# An antibody Fv against a Cellulomonas STAS domain

A lone tyrosine stands out at this site on a STAS domain-containing protein from Cellulomonas, sharing a largely helical surface with charged and aliphatic side chains. The binder was an antibody Fv, numbered here sequentially along each chain. No measurements support what follows: structures and binding outcomes alike are predictions.

Target sequence: MDGVAQVWGPEDRVGTVRVLATAEAVEITLTGEVDAELGEELDAAARVVHEYGLPVRMDATDVTFMDSTGVRLIARCYANGPVTVTASPTVRFLLEILAMDDVLAAPQ

Starting Fv: VH: QVQLVQSGAELKKPGASVKLSCKASGYTFDRYFISWVKQATGQGLEWIGEIISGLNFIYYNEKFKGRATLTADKSTSTAYMELRSLRSEDSAVYFCARRSKRFAFGIWGTGTTVTVSS VL: DIQMTQSPSSLSASVGDRVTITCKASDHIYGLLAWYQQKPGQAPRLLISGASNLETGVPSRFSGSGTGKDYTLTISSLQPEDFATYYCQQHDITPFTFGGGTKVEIK

Predicted structure:
């Protein structure tokens, strides 16, 4: 069993952030609407990534909306280490338009 | 050979406006932010704002909001910054710069000197 | 806004010296820190992004390090062409902000 750090969104929000640090990677799960309402949770996730310095696997397959606050989390993860994003269509489109599509996982 | 070529020096009176241009070449213009940065003579660097025409995103430093207007013309691959109600403290060199994948400013324009004097 | 405090404001060193410039952010910037070199009459030149990633074409005597709020640019063996002003810049959150600069003079 590896070290664990978790960040949660409020239960009454339409979006969530979950973080799990393993021995090999930091795993981040995003769901729903990822915007400024999740700002503190997204910042906490970024701190976990920075502290552990491990590759990031991001599951954004259930994200229905993302604005610049979500993109900033991805940029923070990408700046100093490998990151792979499995994206919903909405997130994929945003990342492709912003020339960040190199973080996208291979299509399945 | 990614390049950002800026318009020539401007001499203006207080109260006037200036519109600076930054012509990009060597890359897909609408996929990258173009930032504008001010440097007064002998002073540090100050970020004004940025624009990406592919997403119609425009962000301003609050200090310049209301006086600066950023626009872009995809058909000519040119970014513009208009600064209104000029004052003497607006005298500076103004740079455009493109953000890289890691969001640093990897490509800088040649700079445009703006002089505001009565 | 994130304030960037850069030190020293100026320094003099001899060719071959090891030079260290520091930059402190007022808040955590997650390693999103760049270093630029600027010579008189020129645009800034990117040296390092993401705290430690050396830009293509930049000599290996330049290196960067740091985490959280505290960052360092090191020139391992100062050369005559390194006479310039150096700026740090956080590229994490708008407005993007620069340090006040460090003027490096060669004795």
């Amino acid at each position: 069993m590896d070290g664990v750090a978790q960040v949660w969104g409020p239960e009454d929000r339409v979006g969530t952030v979950r973080v799990l640090a393993t021995a090999e990677a930091v795993e981040i799960t995003l769901t729903g609407e990822v915007d400024a309402e999740l700002g503190e949770e997204l910042d906490a996730a970024a701190r976990v990534v920075h502290e552990y310095g491990l590759p990031v696997r991001m599951d954004a397959t259930d994200v229905t909306f993302m604005d610049s606050t979500g993109v900033r989390l991805i940029a923070r993860c990408y700046a100093n280490g490998p990151v792979t994003v499995t994206a919903s269509p909405t997130v994929r489109f945003l990342l492709e338009i912003l020339a960040m599509d190199d973080v996208l996982a291979a299509p399945q | 050979q990614v390049q950002l070529v800026q318009s020539g020096a401007e001499l203006k009176k207080p109260g006037a406006s200036v519109k600076l241009s930054c012509k990009a070449s060597g890359y897909t213009f609408d996929r990258y932010f173009i930032s504008w940065v001010k440097q007064a003579t002998g002073q540090g660097l100050e970020w004004i704002g940025e624009i990406i025409s592919g997403l119609n995103f425009i962000y301003y430093n609050e200090k310049f909001k209301g006086r600066a207007t950023l626009t872009a013309d995809k058909s000519t691959s040119t970014a513009y910054m208009e600064l209104r109600s000029l004052r003497s403290e607006d005298s500076a060199v103004y740079f455009c710069a493109r953000r890289s994948k890691r969001f640093a400013f990897g490509i800088w324009g040649t700079g445009t000197t703006v002089t505001v004097s009565s | 806004d994130i304030q960037m405090t850069q030190s020293p404001s100026s320094l003099s060193a001899s060719v071959g010296d090891r030079v260290t410039i520091t930059c402190k952010a007022s808040d955590h910037i997650y390693g999103l820190l760049a270093w630029y070199q600027q010579k008189p009459g020129q645009a800034p030149r990117l040296l390092i992004s993401g705290a430690s990633n050396l830009e293509t074409g930049v000599p290996s005597r330049f290196s960067g390090s740091g985490t959280g709020k505290d960052y360092t640019l090191t020139i391992s063996s100062l050369q005559p062409e390194d006479f310039a002003t150096y700026y740090c810049q956080q590229h994490d959150i708008t407005p993007f902000t620069f340090g006040g600069g460090t003027k490096v003079e060669i004795k």

The starting Fv could not be placed on the target with confidence.

## Light-chain G50V

The G50V mutant was predicted to bind more tightly than the starting Fv. Light-chain Val50, in CDR-L2, packed against target Ala79 in a complex that could now be modelled credibly. Glycine offers no side chain, so valine probably supplied a nonpolar partner for the alanine's methyl group. This became the best design so far.

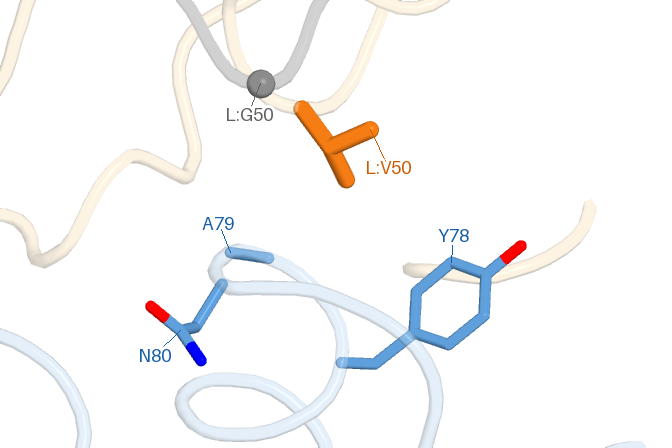
Light-chain G50V beside target Tyr78, Ala79 and Asn80, with the old side chain gray, the new one orange and target residues blue. Here and below, any dashes link polar atoms that lie close in one sampled model; the text follows the consensus of the predictions, so the two can differ.

## Light-chain G31S

Computed binding hardly moved with G31S. Serine at this CDR-L1 position only grazed target Ala79, as glycine had. A hydrogen bond appeared elsewhere, between light-chain Thr67 and target His50, without evident benefit. The substitution was not kept.

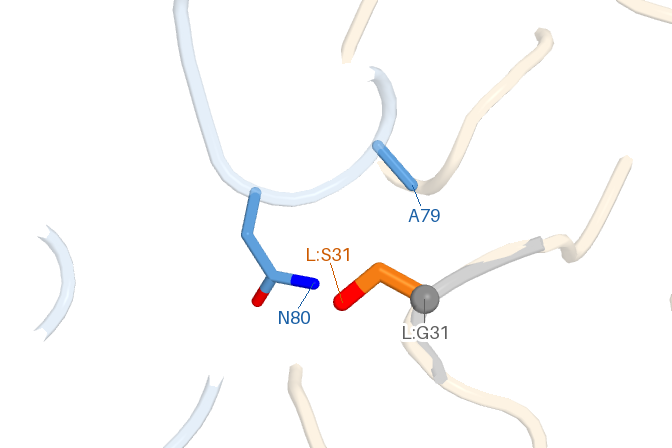
Light-chain G31S near target Ala79 and Asn80.

## Light-chain I93Q

I93Q was predicted to be tolerated, with no real gain. In CDR-L3, isoleucine had just brushed target Arg72, whereas glutamine lay against it more fully. Closer contact with this flexible side chain apparently counted for little, and Ile93 stayed.

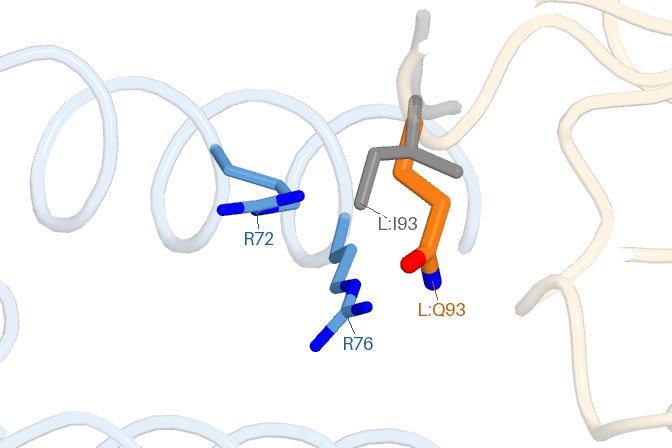
Light-chain I93Q with target Arg72 and Arg76.

## Heavy-chain K101P + light-chain G31N

Predicted affinity rose sharply with K101P + G31N. Heavy-chain Lys101, in CDR-H3, had formed a salt bridge with target Asp102; proline instead settled against Val71, Leu98 and Met100. Its nonpolar ring suited that patch and may also have stiffened the loop. Light-chain Asn31 made a hydrogen bond to the backbone of target Ala79, which neither glycine nor serine had done.

The neighbors shifted too. Heavy-chain Arg102 gained contact with target Met100, heavy-chain Phe103 left Ala75 and Met100 for Tyr78, and light-chain Leu32 lost Ala75. Neither substitution could be credited alone, and both were carried forward in the new best design.

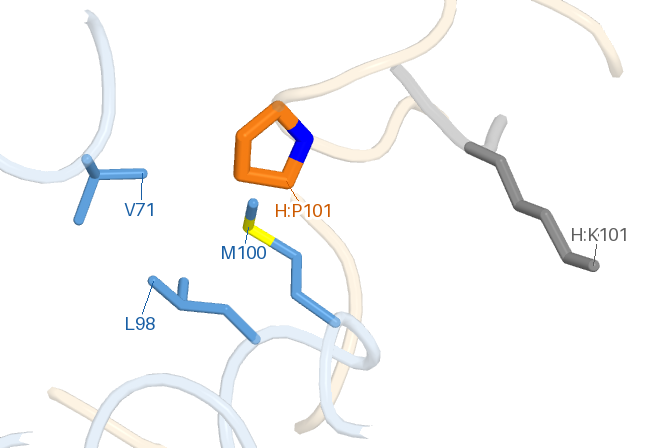
Heavy-chain K101P among target Val71, Leu98 and Met100, with the old binder laid onto the new pose.

## Light-chain D92A

D92A was predicted to be severely damaging. Light-chain Asp92, in CDR-L3, had formed a salt bridge with target Arg76, and with alanine in its place no reliable binding geometry emerged. Since nothing else was substituted, the carboxylate's pairing with the arginine probably helped anchor the Fv. Asp92 was retained.

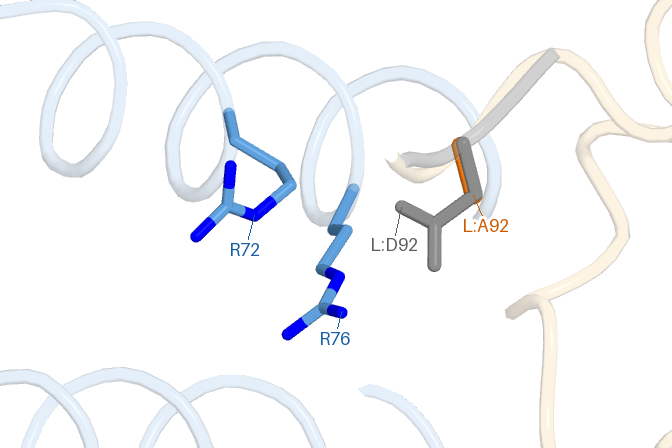
Light-chain D92A near target Arg72 and Arg76, with the mutant laid onto the earlier design's pose.

## Heavy-chain P101K + R102L

Computed binding went down with P101K + R102L. The restored Lys101 bridged to target Asp102 and touched Ala99, but gave up proline's contacts with Val71, Leu98 and Met100. Heavy-chain Arg102 had lain along target Ala75, Tyr78 and Met100 while also pairing with Asp102; leucine contacted Val71, Ala75 and Met100. Heavy-chain Arg31 lost its packing on target Ala99.

Removing the proline was a plausible cause, though this pair could not separate the two effects. The mutant was discarded.

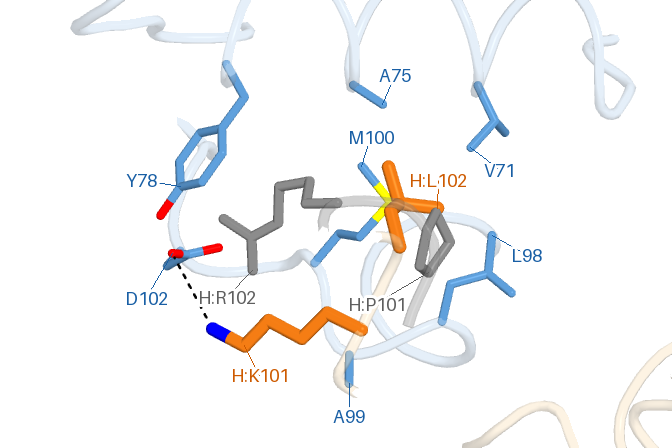
Heavy-chain P101K + R102L with target Val71, Ala75, Tyr78, Leu98, Met100 and Asp102.

## Heavy-chain F33I + R102L

The F33I + R102L mutant was predicted to bind more tightly and became the best design so far. In CDR-H1, Phe33 had scarcely reached target Leu98, whereas Ile33 packed against it. Leu102 preserved the arginine's contacts with target Ala75, Tyr78 and Met100, a largely nonpolar surface, while forgoing the salt bridge to Asp102.

Heavy-chain Tyr32 gained a backbone-to-backbone hydrogen bond with target Ile97, heavy-chain Ile52 replaced Leu55 against target Leu98, and light-chain Leu32 returned to Ala75. The gain belonged to the pair. Still, Leu102 was compatible with an improved design, which strengthened the suspicion that P101K had caused the preceding decline.

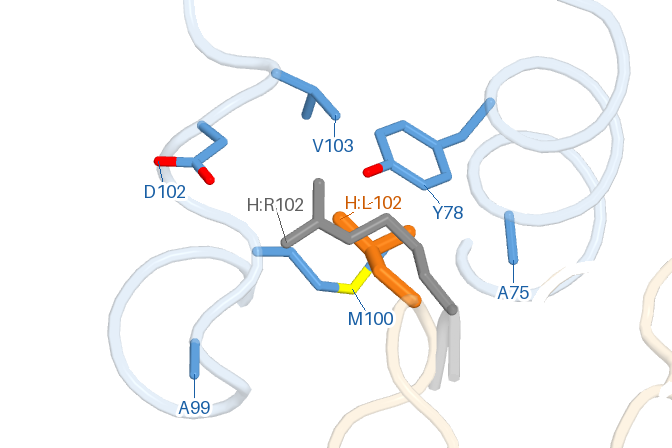
Heavy-chain R102L with target Ala75, Tyr78, Met100 and Asp102.

## Heavy-chain R31M

Predicted affinity was essentially unchanged by R31M. Arg31, in CDR-H1, had made a hydrogen bond to the backbone of target Glu96 and a salt bridge with Asp101. Methionine merely skimmed Glu96, Ile97 and Ala99. The polar interactions thus seemed dispensable, perhaps because water competes well for such groups. With nothing gained, Arg31 stayed.

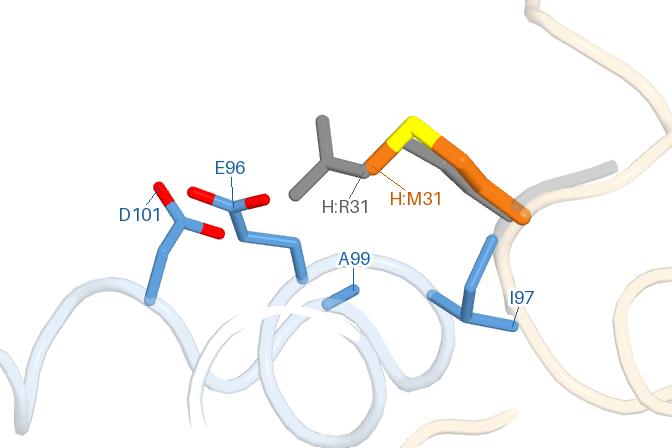
Heavy-chain R31M beside target Glu96, Ile97, Ala99 and Asp101.

## Heavy-chain R31Y + light-chain D92T

R31Y + D92T was computed to be highly unfavorable and was dropped. The Fv no longer took up a convincing position. The substitutions removed heavy-chain Arg31, the partner of target Glu96 and Asp101, and light-chain Asp92, the partner of Arg76. The earlier single mutants made D92T the likelier cause, since threonine lacks the charge, although harm from the bulky tyrosine could not be excluded.

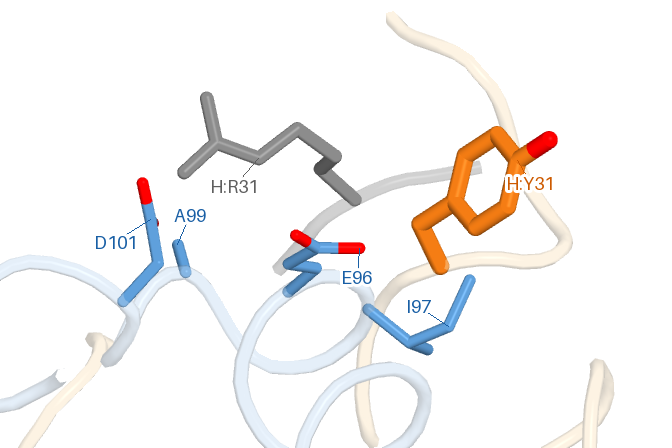
Heavy-chain R31Y with target Glu96, Ile97, Ala99 and Asp101.

## Heavy-chain L102I + light-chain I93E

Computed binding held steady with L102I + I93E. Heavy-chain Ile102 covered the same target residues as leucine, Ala75, Tyr78 and Met100, suggesting that either isomer fitted. Light-chain Ile93 had by now come to rest on target Arg72; glutamate made only glancing contact with Arg72 and Arg76, and formed no salt bridge despite its complementary charge. Neither substitution was adopted.

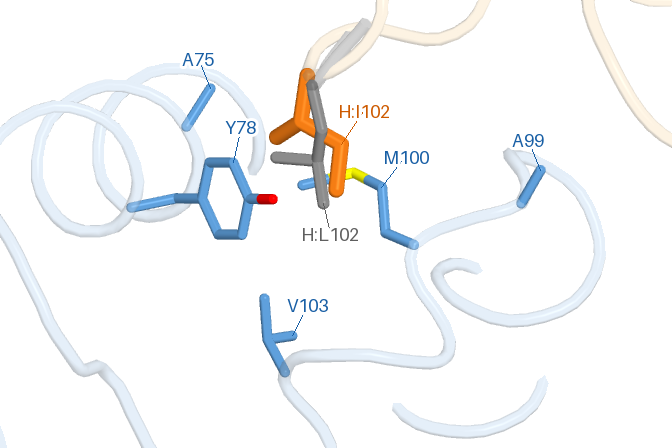
Heavy-chain L102I against target Ala75, Tyr78 and Met100.

## Heavy-chain D30K + P101I

The D30K + P101I mutant was predicted to bind more weakly and was set aside. Lys30, like the aspartate before it, lay at the fringe of target Ile97. Ile101 contacted Val71, Leu98 and Met100 just as proline had, so the immediate contacts did not explain the decline.

The losses lay farther off: the backbone hydrogen bond from heavy-chain Tyr32 to target Ile97, and the packing of heavy-chain Ile33 on Leu98 and light-chain Val50 on Tyr78. Proline may have held a loop shape that isoleucine could not, but the charge reversal at position 30 may also have contributed.

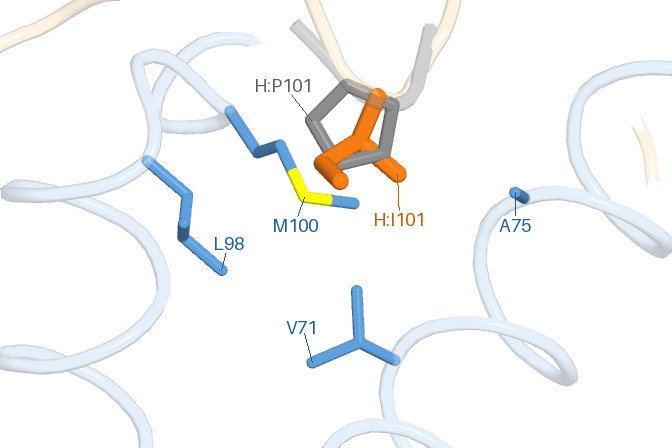
Heavy-chain P101I among target Val71, Ala75, Leu98 and Met100.

## Heavy-chain L102P + light-chain D92I

Predicted affinity fell steeply with L102P + D92I, and the mutant was rejected. Its placement was too uncertain to assign contacts. Isoleucine could not reproduce the salt bridge from light-chain Asp92 to target Arg76, which may have been explanation enough. A second consecutive proline might also have distorted CDR-H3 where leucine had covered target Ala75, Tyr78 and Met100.

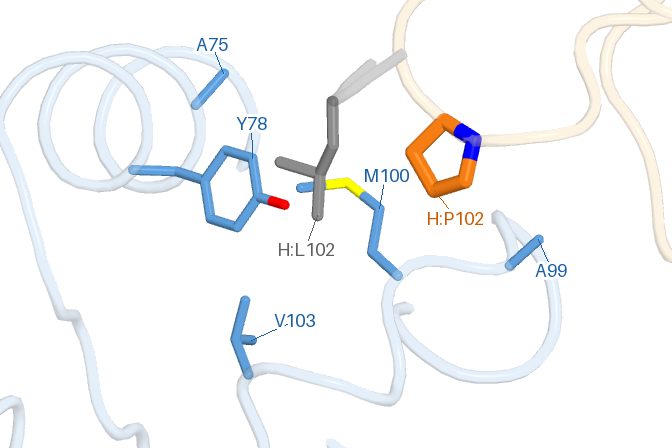
Heavy-chain L102P with target Ala75, Tyr78 and Met100.

## Light-chain V50Y + D92F

V50Y + D92F was predicted to be very damaging and was not pursued. No dependable complex was obtained. Val50 had fitted against target Tyr78 and Ala79, where a tyrosine might have been crowded. Phenylalanine, however, also removed the charge facing target Arg76, so the result said little about position 50 itself.

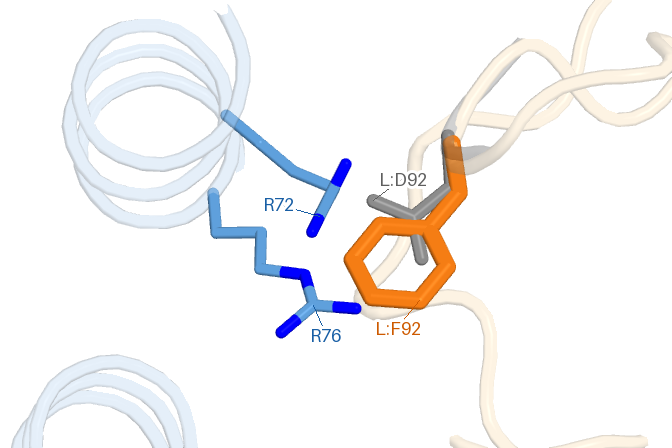
Light-chain D92F near target Arg72 and Arg76, with the mutant laid onto the earlier design's pose.

## Light-chain I93D

I93D was computed to be neutral. Aspartate exchanged isoleucine's packing on target Arg72 for a salt bridge with the same residue. Ion pairs must repay the cost of shedding water, and this one may only have broken even. Glutamine, glutamate and aspartate had all been accommodated here, and Ile93 remained.

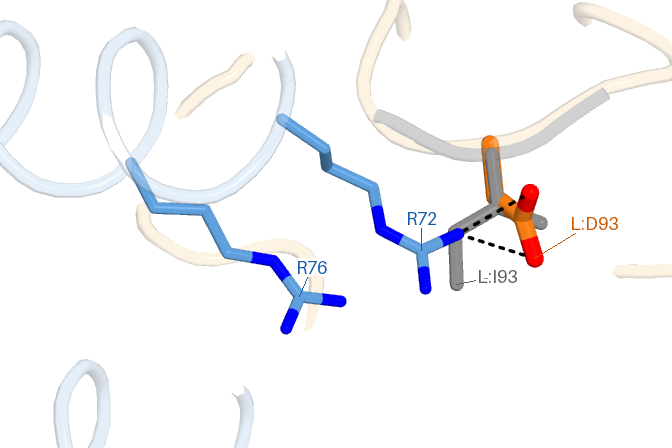
Light-chain I93D with target Arg72 and Arg76.

## Heavy-chain R31M + light-chain L32E

Computed binding dropped markedly with R31M + L32E. Heavy-chain Met31 again replaced the arginine's polar interactions with faint contacts, here along target Glu96 to Ala99. Light-chain Leu32, in CDR-L1, had packed on target Ala75, Arg76 and Ala79, but glutamate kept only Ala75. Heavy-chain Tyr32 lost its hydrogen bond to target Ile97 and light-chain Val50 lost Tyr78. A new hydrogen bond and packing between light-chain His28 and target His50 did not compensate.

Because R31M alone had been tolerated, the evidence pointed to L32E. A carboxylate probably suited the alanine-lined surface poorly, even with an arginine nearby. The pair was discarded.

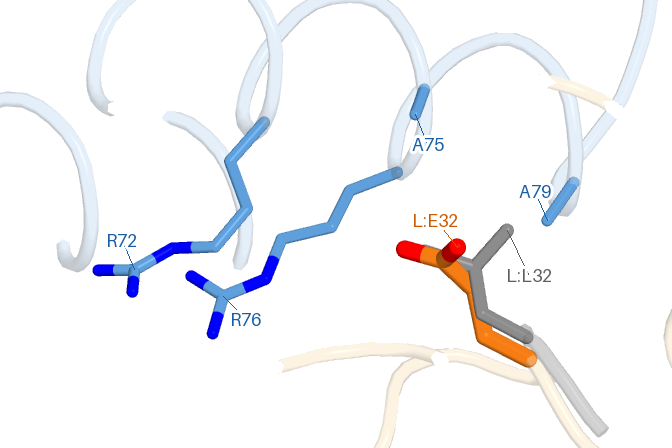
Light-chain L32E beside target Arg72, Ala75, Arg76 and Ala79.

## Heavy-chain R31H + light-chain Y30N

The R31H + Y30N mutant was predicted to bind far more weakly. Heavy-chain His31 packed on target Ile97 in place of the arginine's bonds to Glu96 and Asp101. Light-chain Tyr30, in CDR-L1, had spanned target Ala46, Arg47, His50 and Arg76, whereas the smaller asparagine reached only Arg76. Light-chain Ile93 also lost contact with target Arg72.

Loss of the broad aromatic surface was the more plausible cause, given that heavy-chain position 31 had accepted methionine, but neither substitution was tested alone. Neither was kept.

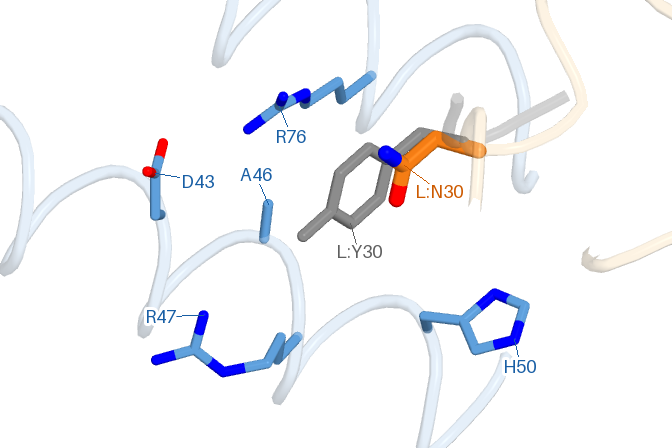
Light-chain Y30N with target Asp43, Ala46, Arg47, His50 and Arg76.

## The resulting design

The best design overall combined light-chain G31N + G50V with heavy-chain F33I + K101P + R102L. It had a confidently modelled interface and was predicted to bind far more tightly than the starting Fv.

Final Fv: VH: QVQLVQSGAELKKPGASVKLSCKASGYTFDRYIISWVKQATGQGLEWIGEIISGLNFIYYNEKFKGRATLTADKSTSTAYMELRSLRSEDSAVYFCARRSPLFAFGIWGTGTTVTVSS VL: DIQMTQSPSSLSASVGDRVTITCKASDHIYNLLAWYQQKPGQAPRLLISVASNLETGVPSRFSGSGTGKDYTLTISSLQPEDFATYYCQQHDITPFTFGGGTKVEIK

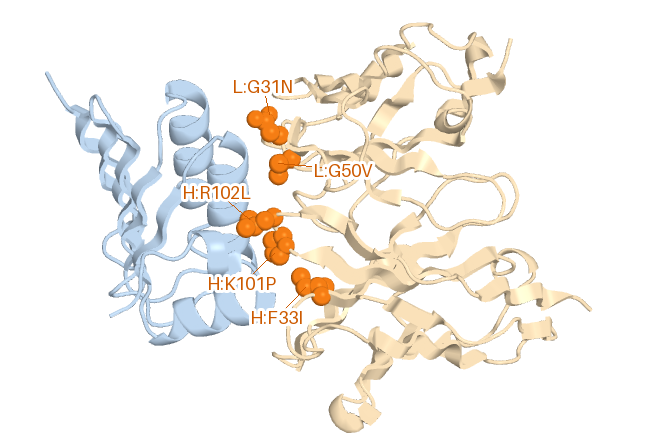
The whole final complex, with the target pale blue, the binder pale orange and side chains that differ from the start as orange spheres.

## What this target wants from a binder

The predictions favored an aspartate at light-chain position 92, paired with target Arg76. Every mutant lacking it lost its defined pose, although only alanine was tested alone. Nearby, they favored an aromatic light-chain Tyr30 reaching toward target Ala46, Arg47 and His50, nonpolar Leu32 over Ala75 and Ala79, and Val50 against Tyr78 and Ala79. Light-chain Asn31 offered a hydrogen bond to the Ala79 backbone.

On the heavy chain, the predictions favored nonpolar coverage: Pro101 on target Val71, Leu98 and Met100, and leucine or isoleucine at position 102 on Ala75, Tyr78 and Met100. Heavy-chain Ile33 and Ile52 met target Leu98, Leu55 covered Phe93, Leu94 and Ile97, and the Tyr32 backbone bonded to Ile97.

The computed outcomes argued against neutralizing light-chain Asp92 and, from paired substitutions, against charging light-chain Leu32, shrinking light-chain Tyr30 or replacing heavy-chain Pro101. Salt bridges to target Arg72, Asp101 and Asp102 appeared optional, leaving light-chain position 93 and, less certainly, heavy-chain position 31 with room to vary.